Scientist: The target is malate dehydrogenase from Pseudoduganella aquatica, possibly just one domain of it, and the binder is an 80-residue minibinder.

Target sequence: MDTPPLPASGQGNVEHLDFLRNLLLNFHQFAMQLRHRHGQRDPVTIEDEYDVQDLLHALLRLKFTDIRPEEYVPSYASKCSRTDFYLPALKTFIEVKKTRDTLRTKELSDQLIIDITRYRAHPGCSRLICFVYDPDGLIQNPAGIESDLNSDSDGFEVLVVIQPQR

Starting design: ELLERFEGFKEVEINGKSYYVAYAEIEFKGEKYILALAYHIEEKTLYIFAAPKDEIDELIDAVMKEFNITREEFDKYFLQ

In silico complex, binder last:
């Protein structure tokens, strides 16, 4: 009796990855629902990248059981580096940025390139997701940045997600 | 904290389409929110609905309108 071959791909991880991508694509619409004024209370807003991290963390727990903030990435060049999140189920690191007056297109592009270079050199990294929250529309040509930086080669995938896009 | 962790999505069929759905509570900036999630399996499209925990009628109405379902169906799919 022949045993059927084990799946050659991470089919279950694709479902988890697709969920994650959709979560990021819908993040702004979700954040706007939180900003809606209800009754007499003030709206809750996303003000900095720590707010983005905290909200994303809460949403990730809806699907992922093992989420490792701040601890997995050893430093290069004698600096301690912390990732925002590592998801072992997907072998994926997530870096979060929120645009502001001092982090617009040029500064963002520079930081993304630095992050990609750092994570590409990391021996345990199969994927880097860079989530950029740009609620004020400060990024010029976000789709162009995504197209320029996204890649999947040599066992290392880069996925830049800049949201919202106009 | 594992209190916000839950046992995952359940599979339901809504109007002939298969979804993974979930009904959850999160806390953000000291406020509690209720979420209803529906992930369309074939189209790979995620719907997220949210409202403050003490104002969930807006969430329920939005879900009912999006999927063209009754309140009884909402309760069956998301709460049971």
């Amino acid at each position: 009796m022949d045993t059927p071959p084990l799946p050659a791909s991470g089919q279950g991880n694709v479902e988890h990855l697709d969920f994650l991508r959709n979560l990021l694509l819908n993040f702004h619409q979700f954040a706007m629902q939180l900003r809606h004024r209800h009754g007499q209370r003030d709206p809750v807003t996303i003000e900095d990248e720590y707010d983005v991290q905290d909200l994303l963390h809460a949403l990730l727990r809806l699907k992922f059981t093992d989420i490792r903030p701040e601890e997995y990435v050893p430093s290069y060049a004698s600096k301690c580096s912390r990732t925002d999140f590592y998801l072992p189920a997907l072998k994926t690191f997530i870096e979060v940025k929120k645009t502001r007056d001092t982090l617009r297109t040029k500064e963002l592009s520079d930081q993304l390139i630095i992050d990609i270079t750092r994570y590409r050199a990391h021996p345990g990294c199969s994927r880097l997701i860079c989530f950029v929250y740009d609620p004020d529309g400060l990024i010029q040509n976000p789709a162009g940045i995504e197209s320029d930086l996204n890649s999947d080669s040599d066992g290392f995938e880069v996925l830049v997600v800049i949201q919202p896009q106009r | 904290e594992l209190l916000e962790r839950f046992e995952g999505f359940k599979e339901v069929e809504i109007n002939g389409k298969s979804y993974y759905v979930a009904y959850a509570e999160i806390e953000f900036k000291g406020e509690k929110y209720i979420l209803a999630l529906a992930y369309h399996i074939e189209e790979k499209t995620l719907y997220i609905f949210a409202a403050p925990k003490d104002e969930i009628d807006e969430l329920i109405d939005a879900v009912m309108k999006e999927f063209n379902i009754t309140r009884e169906e909402f309760d069956k799919y998301f709460l049971q």

How does the binder sit?

Colleague: Every structure and binding effect here is a computational prediction, with no experimental measurement behind it. The binder lays its strands across a largely helical surface. Its F28, on strand 2, nestles among target L34, V44, I46, D51, D54 and L55, while its K29 forms salt bridges with target E47 and D51. Binder strand 4 follows a target helix, making backbone hydrogen bonds to N22 and Q33, and binder F6 and L37 rest against target L62.

Scientist: What happens with F6M and Y39K?

Colleague: That design is predicted to bind worse than the start, which remains the parent sequence, the best so far. Methionine at loop position 6 only grazes target R61 and L62, where phenylalanine lay against L62. On strand 3, Y39 brushed target D18 and N22, and lysine brushes just N22. The binder also shifts, losing contacts with target F30, Q33 and L34. Either substitution could be responsible.

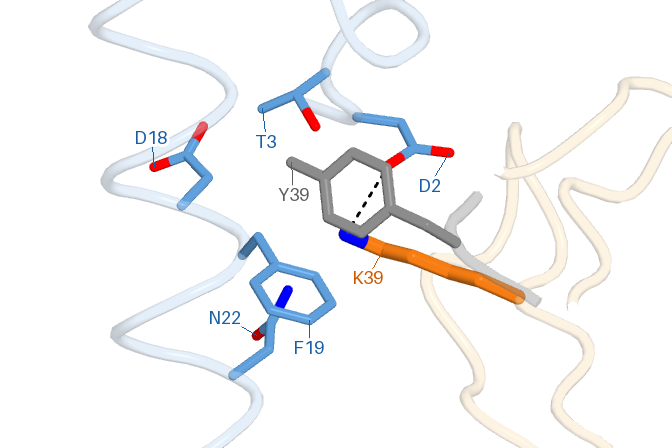
Y39K near target D18, F19 and N22, with the old side chain gray, the new one orange and target residues blue. Each close-up shows one of several predicted models, with close polar atoms joined by dashes; a bond that most other predictions lack is treated as absent in the text.

Scientist: And E31N with L46Y?

Colleague: Together they are predicted to diminish binding sharply. Asparagine on strand 3 gives up E31's salt bridge to target R41. On strand 4, tyrosine still meets target F19 and N22 but loses leucine's contact with L23, and binder positions 44 and 46 both lose their backbone hydrogen bonds to N22. The larger ring may push the strand off the helix, though the lost charge could matter too.

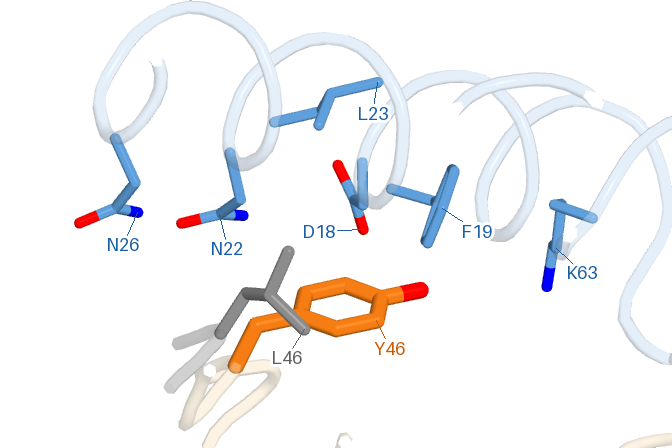
L46Y beside target F19, N22, L23 and N26.

Scientist: What about F6W and F28A?

Colleague: The pair is predicted to bind far more weakly. No reliable pose emerges, so I can only reason from the old contacts. Alanine removes the ring that fills the pocket around target L34, I46 and L55, while tryptophan adds bulk where binder F6 met target L62. An emptied pocket is a plausible cause, but it isn't tested alone.

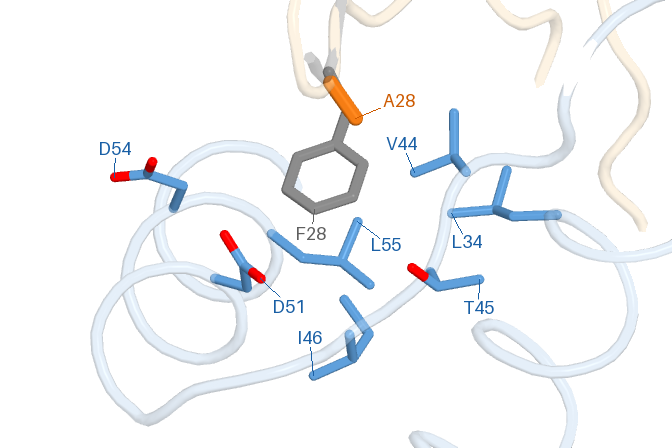
F28A among target L34, V44, I46, D51 and L55.

Scientist: How do A22L and Y33F fare?

Colleague: They are predicted to boost binding, and this design becomes the parent sequence. On strand 2, alanine had no lasting target contact, whereas leucine reaches L62. On strand 3, phenylalanine keeps tyrosine's contact with target L34 and adds V44. The pose shifts, and binder E31 also settles against V44. Both substitutions offer more hydrophobic side chains to nonpolar neighbours, which may explain their joint effect.

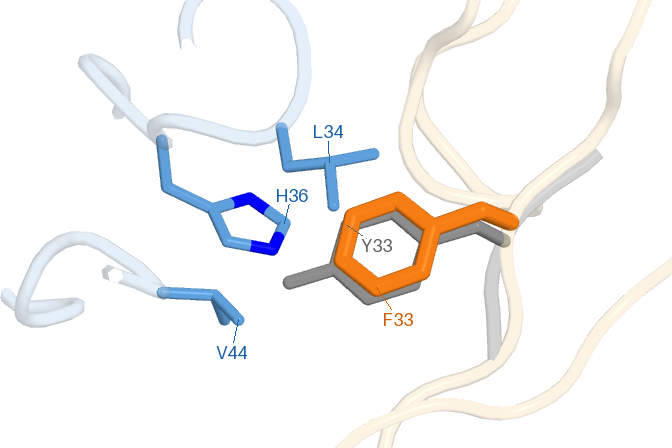
Y33F with target L34, H36 and V44.

Scientist: What do E27M and E55S do to that parent?

Colleague: The design is predicted to bind more weakly. Position 27 only skims target A58 with either side chain. In the parent, loop residue E55 lies against target H38 and forms a salt bridge with R41; serine loses the bridge and hardly reaches H38. Binder L37 also leaves target L62. I suspect the missing charge, although the substitutions aren't separated.

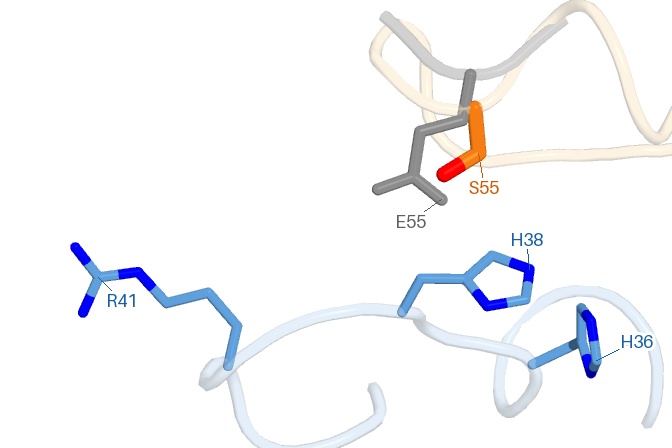
E55S near target H36, H38 and R41.

Scientist: And L22F alone?

Colleague: It is predicted to diminish binding. Phenylalanine still contacts target L62, and binder P52 gains target R41, but binder I26 loses target F30 and A58. The rigid ring may disturb how strand 2 lies, so leucine stays.

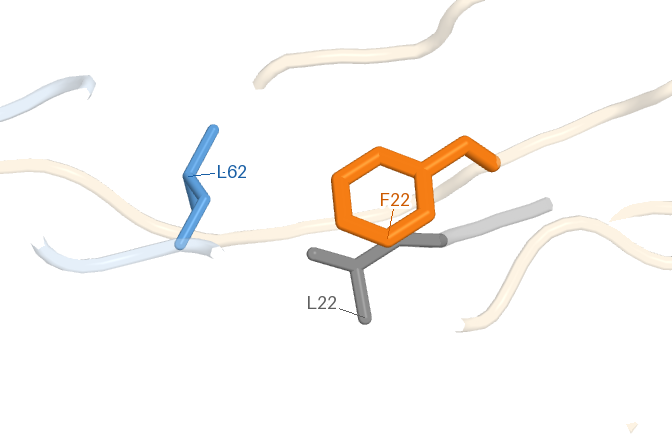
L22F beside target L62.

Scientist: What comes of R5L with A50G?

Colleague: Predicted binding is about the same, so neither is kept. Loop residue R5 touched target G12 and made a backbone hydrogen bond to K63, while leucine makes no lasting contact. Glycine on strand 4 loses alanine's contact with target F30 but preserves the backbone bond to Q33. The lost contacts appear dispensable.

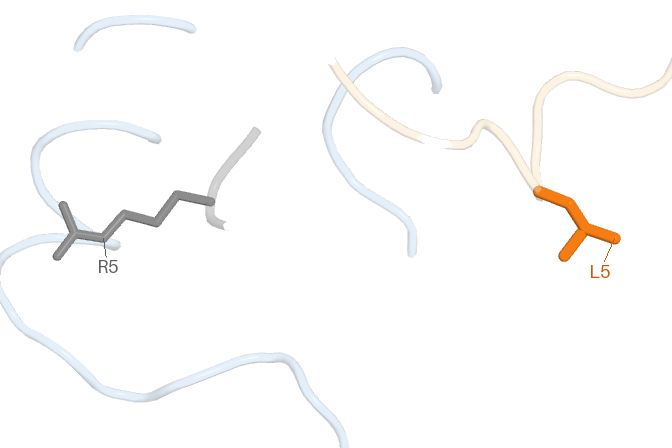
R5L, with the old binder laid onto the new pose and no target residue close enough to draw.

Scientist: How about A50F?

Colleague: With phenylalanine there, the design is predicted to bind worse. The ring extends alanine's contact with target F30 to Q33 and L34, yet binder I26, L37 and L46 lose target F30, L62 and L23, respectively. It may act as a wedge, gaining contact locally while lifting other parts of the sheet.

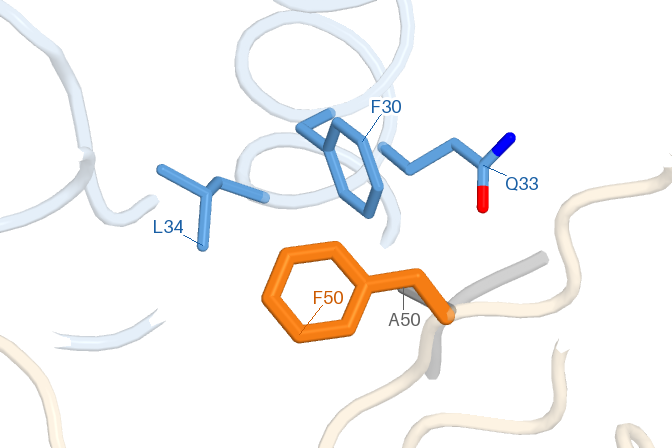
A50F against target F30, Q33 and L34.

Scientist: What does E7N do?

Colleague: It leaves predicted binding essentially unchanged and isn't carried forward. The loop glutamate had no steady partner, and asparagine only grazes target L62 and K63, as suits a position at the rim.

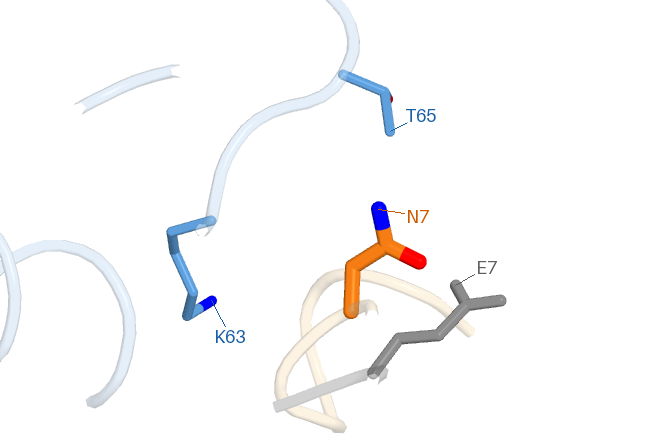
E7N near target K63 and T65.

Scientist: And F28Y together with K29T?

Colleague: That design is predicted to bind much worse, with no dependable pose. Tyrosine would bring a hydroxyl into the partly hydrophobic pocket that holds F28. Threonine is short and uncharged, so it cannot replace K29's salt bridges to target E47 and D51. Either could be costly.

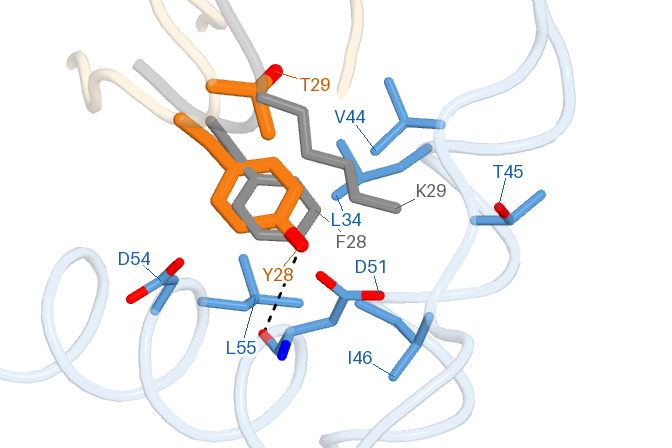
F28Y and K29T among target L34, V44, T45, I46, D51 and L55.

Scientist: What about F33V?

Colleague: Binding is predicted to stay about level, and the parent keeps phenylalanine. Valine retains target L34 but loses V44. As the pose shifts, binder P52 picks up both, and binder L35 meets target L62, while binder I26, K29 and L37 each give up a contact. The gains and losses may roughly cancel.

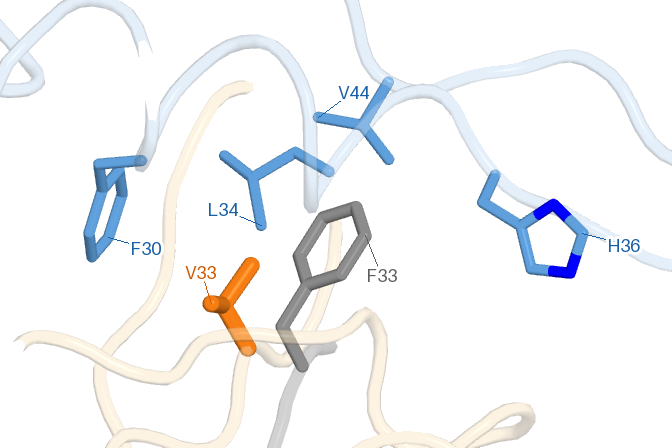
F33V with target F30, L34, H36 and V44.

Scientist: How does R5K with F28E turn out?

Colleague: It is predicted to diminish binding greatly, and no trustworthy pose is found. Lysine keeps the charge of R5, whose contacts with target G12 and K63 already looked expendable. Glutamate is the likelier cause, since it would replace F28's ring with a negative charge among nonpolar residues and beside target D51 and D54.

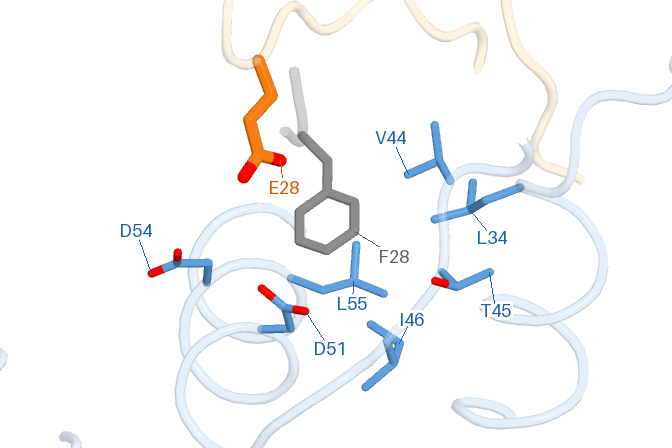
F28E, with the variant laid onto the earlier design's pose, among target L34, I46, D51, D54 and L55.

Scientist: And I48M?

Colleague: This design is predicted to bind more tightly and becomes the parent sequence. Isoleucine on strand 4 contacted target N26 and F30, with a backbone hydrogen bond to Q33. Methionine keeps all that and also reaches L23 and L59, although binder L37 slips from target L62. A longer, flexible, unbranched side chain seems to fit deeper between the helices.

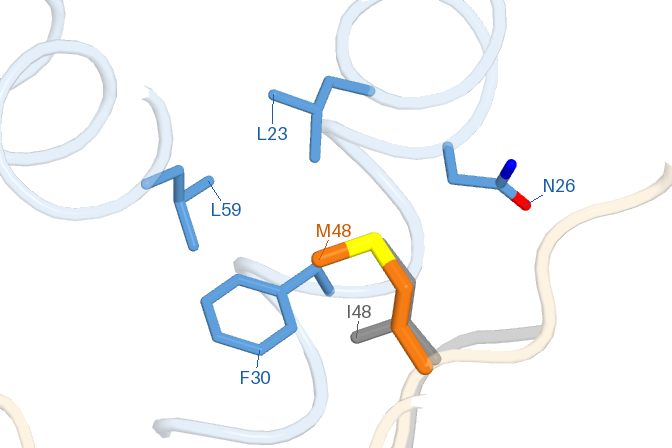
I48M among target L23, N26, F30 and L59.

Scientist: What happens with K29Y and L37K?

Colleague: The pair is predicted to bind far worse, without a credible pose. Tyrosine removes the positive charge that paired with target E47 and D51. On strand 3, L37 only brushed target F19 and L62, but lysine would put a charge near that greasy surface. Both are plausible liabilities.

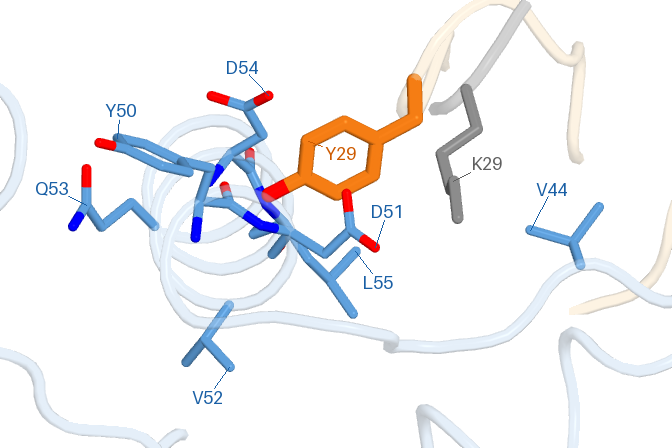
K29Y, with the variant laid onto the earlier design's pose, near target V44, Y50, D51 and D54.

Scientist: And F6Y with L35A?

Colleague: These are predicted to boost binding, so both enter the parent sequence. Tyrosine keeps the contacts F6 now makes with target F19 and K63, and adds contact with E15 and a hydrogen bond to its backbone. Alanine on strand 3 still touches target F30. Binder I26 trades target A58 for L62, binder L37 regains L62, and binder F9 gains target K63. The smaller residue may let the sheet settle, but the credit can't be divided.

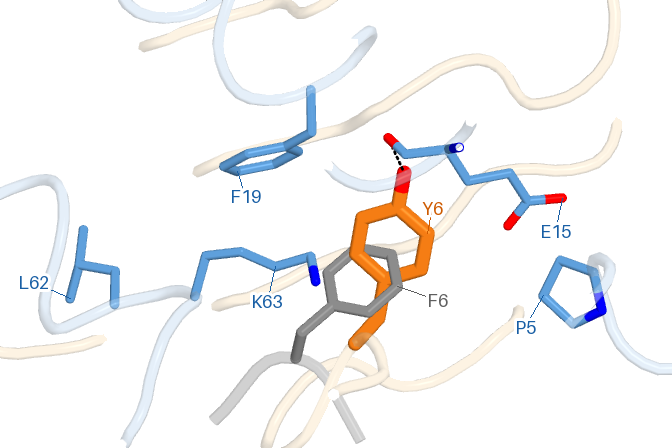
F6Y near target P5, E15, F19 and K63.

Scientist: What is the effect of E4S?

Colleague: Predicted binding hardly changes, and E4 stays. The glutamate in this loop touched target F64 and hydrogen-bonded with H16, T65 and D66, whereas serine holds no steady contact. The contacts don't explain why losing them costs so little.

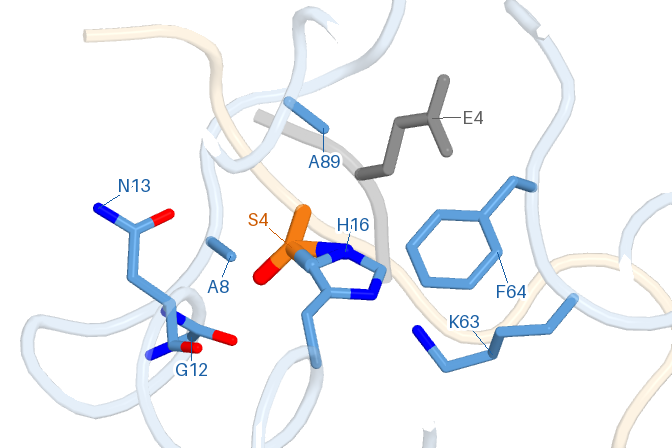
E4S near target H16, K63, F64 and A89.

Scientist: How about E42K?

Colleague: The design is predicted to bind about as well as its parent, which stays. Neither side chain at this loop position has a lasting target contact, so the reversed charge probably faces solvent.

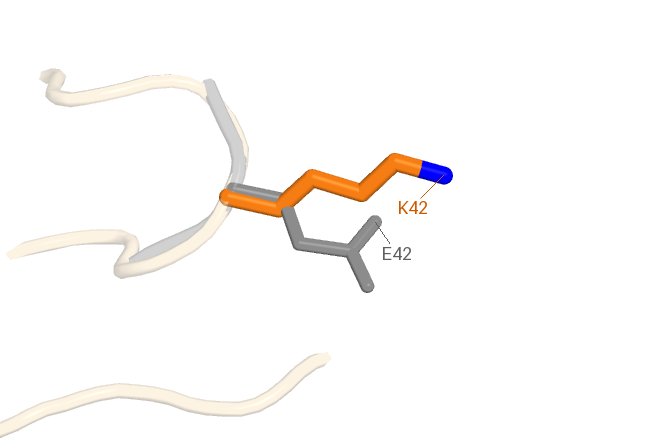
E42K, with no target residue close enough to draw.

Scientist: And Y6F with K44R?

Colleague: They make no clear difference to predicted binding and aren't adopted. On strand 4, arginine preserves lysine's salt bridge to target D18 and backbone bond to N22. Phenylalanine keeps target F19 and K63 but loses E15. That suggests the hydroxyl is optional and L35A may have mattered in the earlier gain, unless arginine masks a loss here.

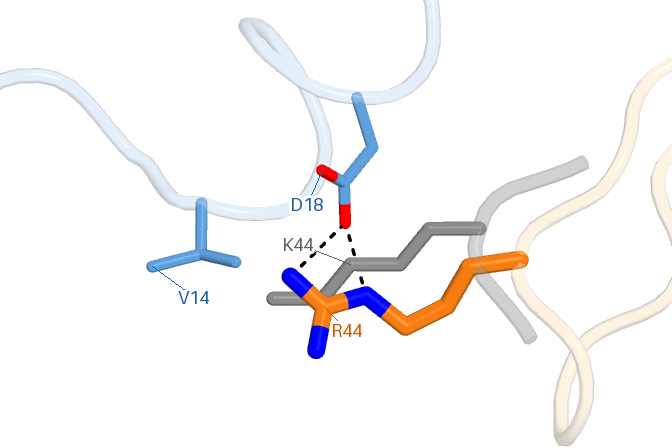
K44R near target V14 and D18.

Scientist: Which design is best overall?

Colleague: The one carrying F6Y, A22L, Y33F, L35A and I48M. It is predicted to bind far more tightly than the start, with a confidently modelled interface.

Final design: ELLERYEGFKEVEINGKSYYVLYAEIEFKGEKFIAALAYHIEEKTLYMFAAPKDEIDELIDAVMKEFNITREEFDKYFLQ

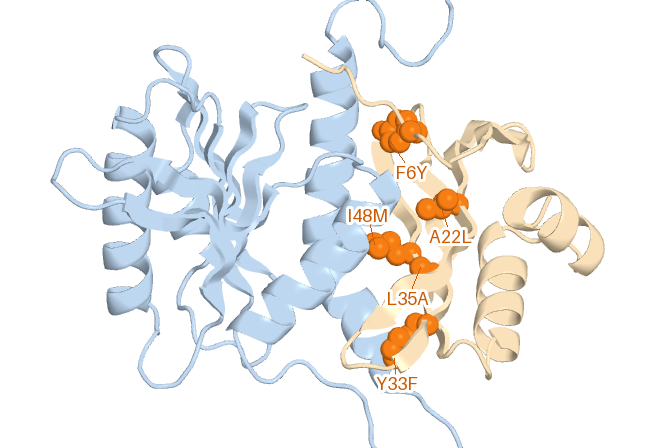
The whole final complex, with the target pale blue, the binder pale orange and side chains that differ from the start as orange spheres.

Scientist: So what does this target want from a binder?

Colleague: The predictions favor hydrophobic side chains of well-matched size. Binder position 48 suits methionine, reaching between target F30 and L59, and position 22 suits leucine against target L62. Position 33 takes phenylalanine or valine by target L34, and position 6 takes tyrosine or phenylalanine by target F19. Small residues fit at binder 35 and 50, facing target F30.

They also favor keeping binder F28 in its pocket and K29 beside target D51, though that evidence comes from paired substitutions. With the same caveat, keep binder L46 and strand 4's backbone bonds to target N22 and Q33, along with acidic binder residues 31 and 55 near target R37 and R41. Binder 44 accepts lysine or arginine opposite target D18, while binder 4, 5, 7 and 42 tolerate the changes tried.

What they disfavor is phenylalanine at binder 22 or 50, where the ring costs contacts elsewhere, and probably tyrosine at 46, a charge at 37, or a small or polar replacement for F28.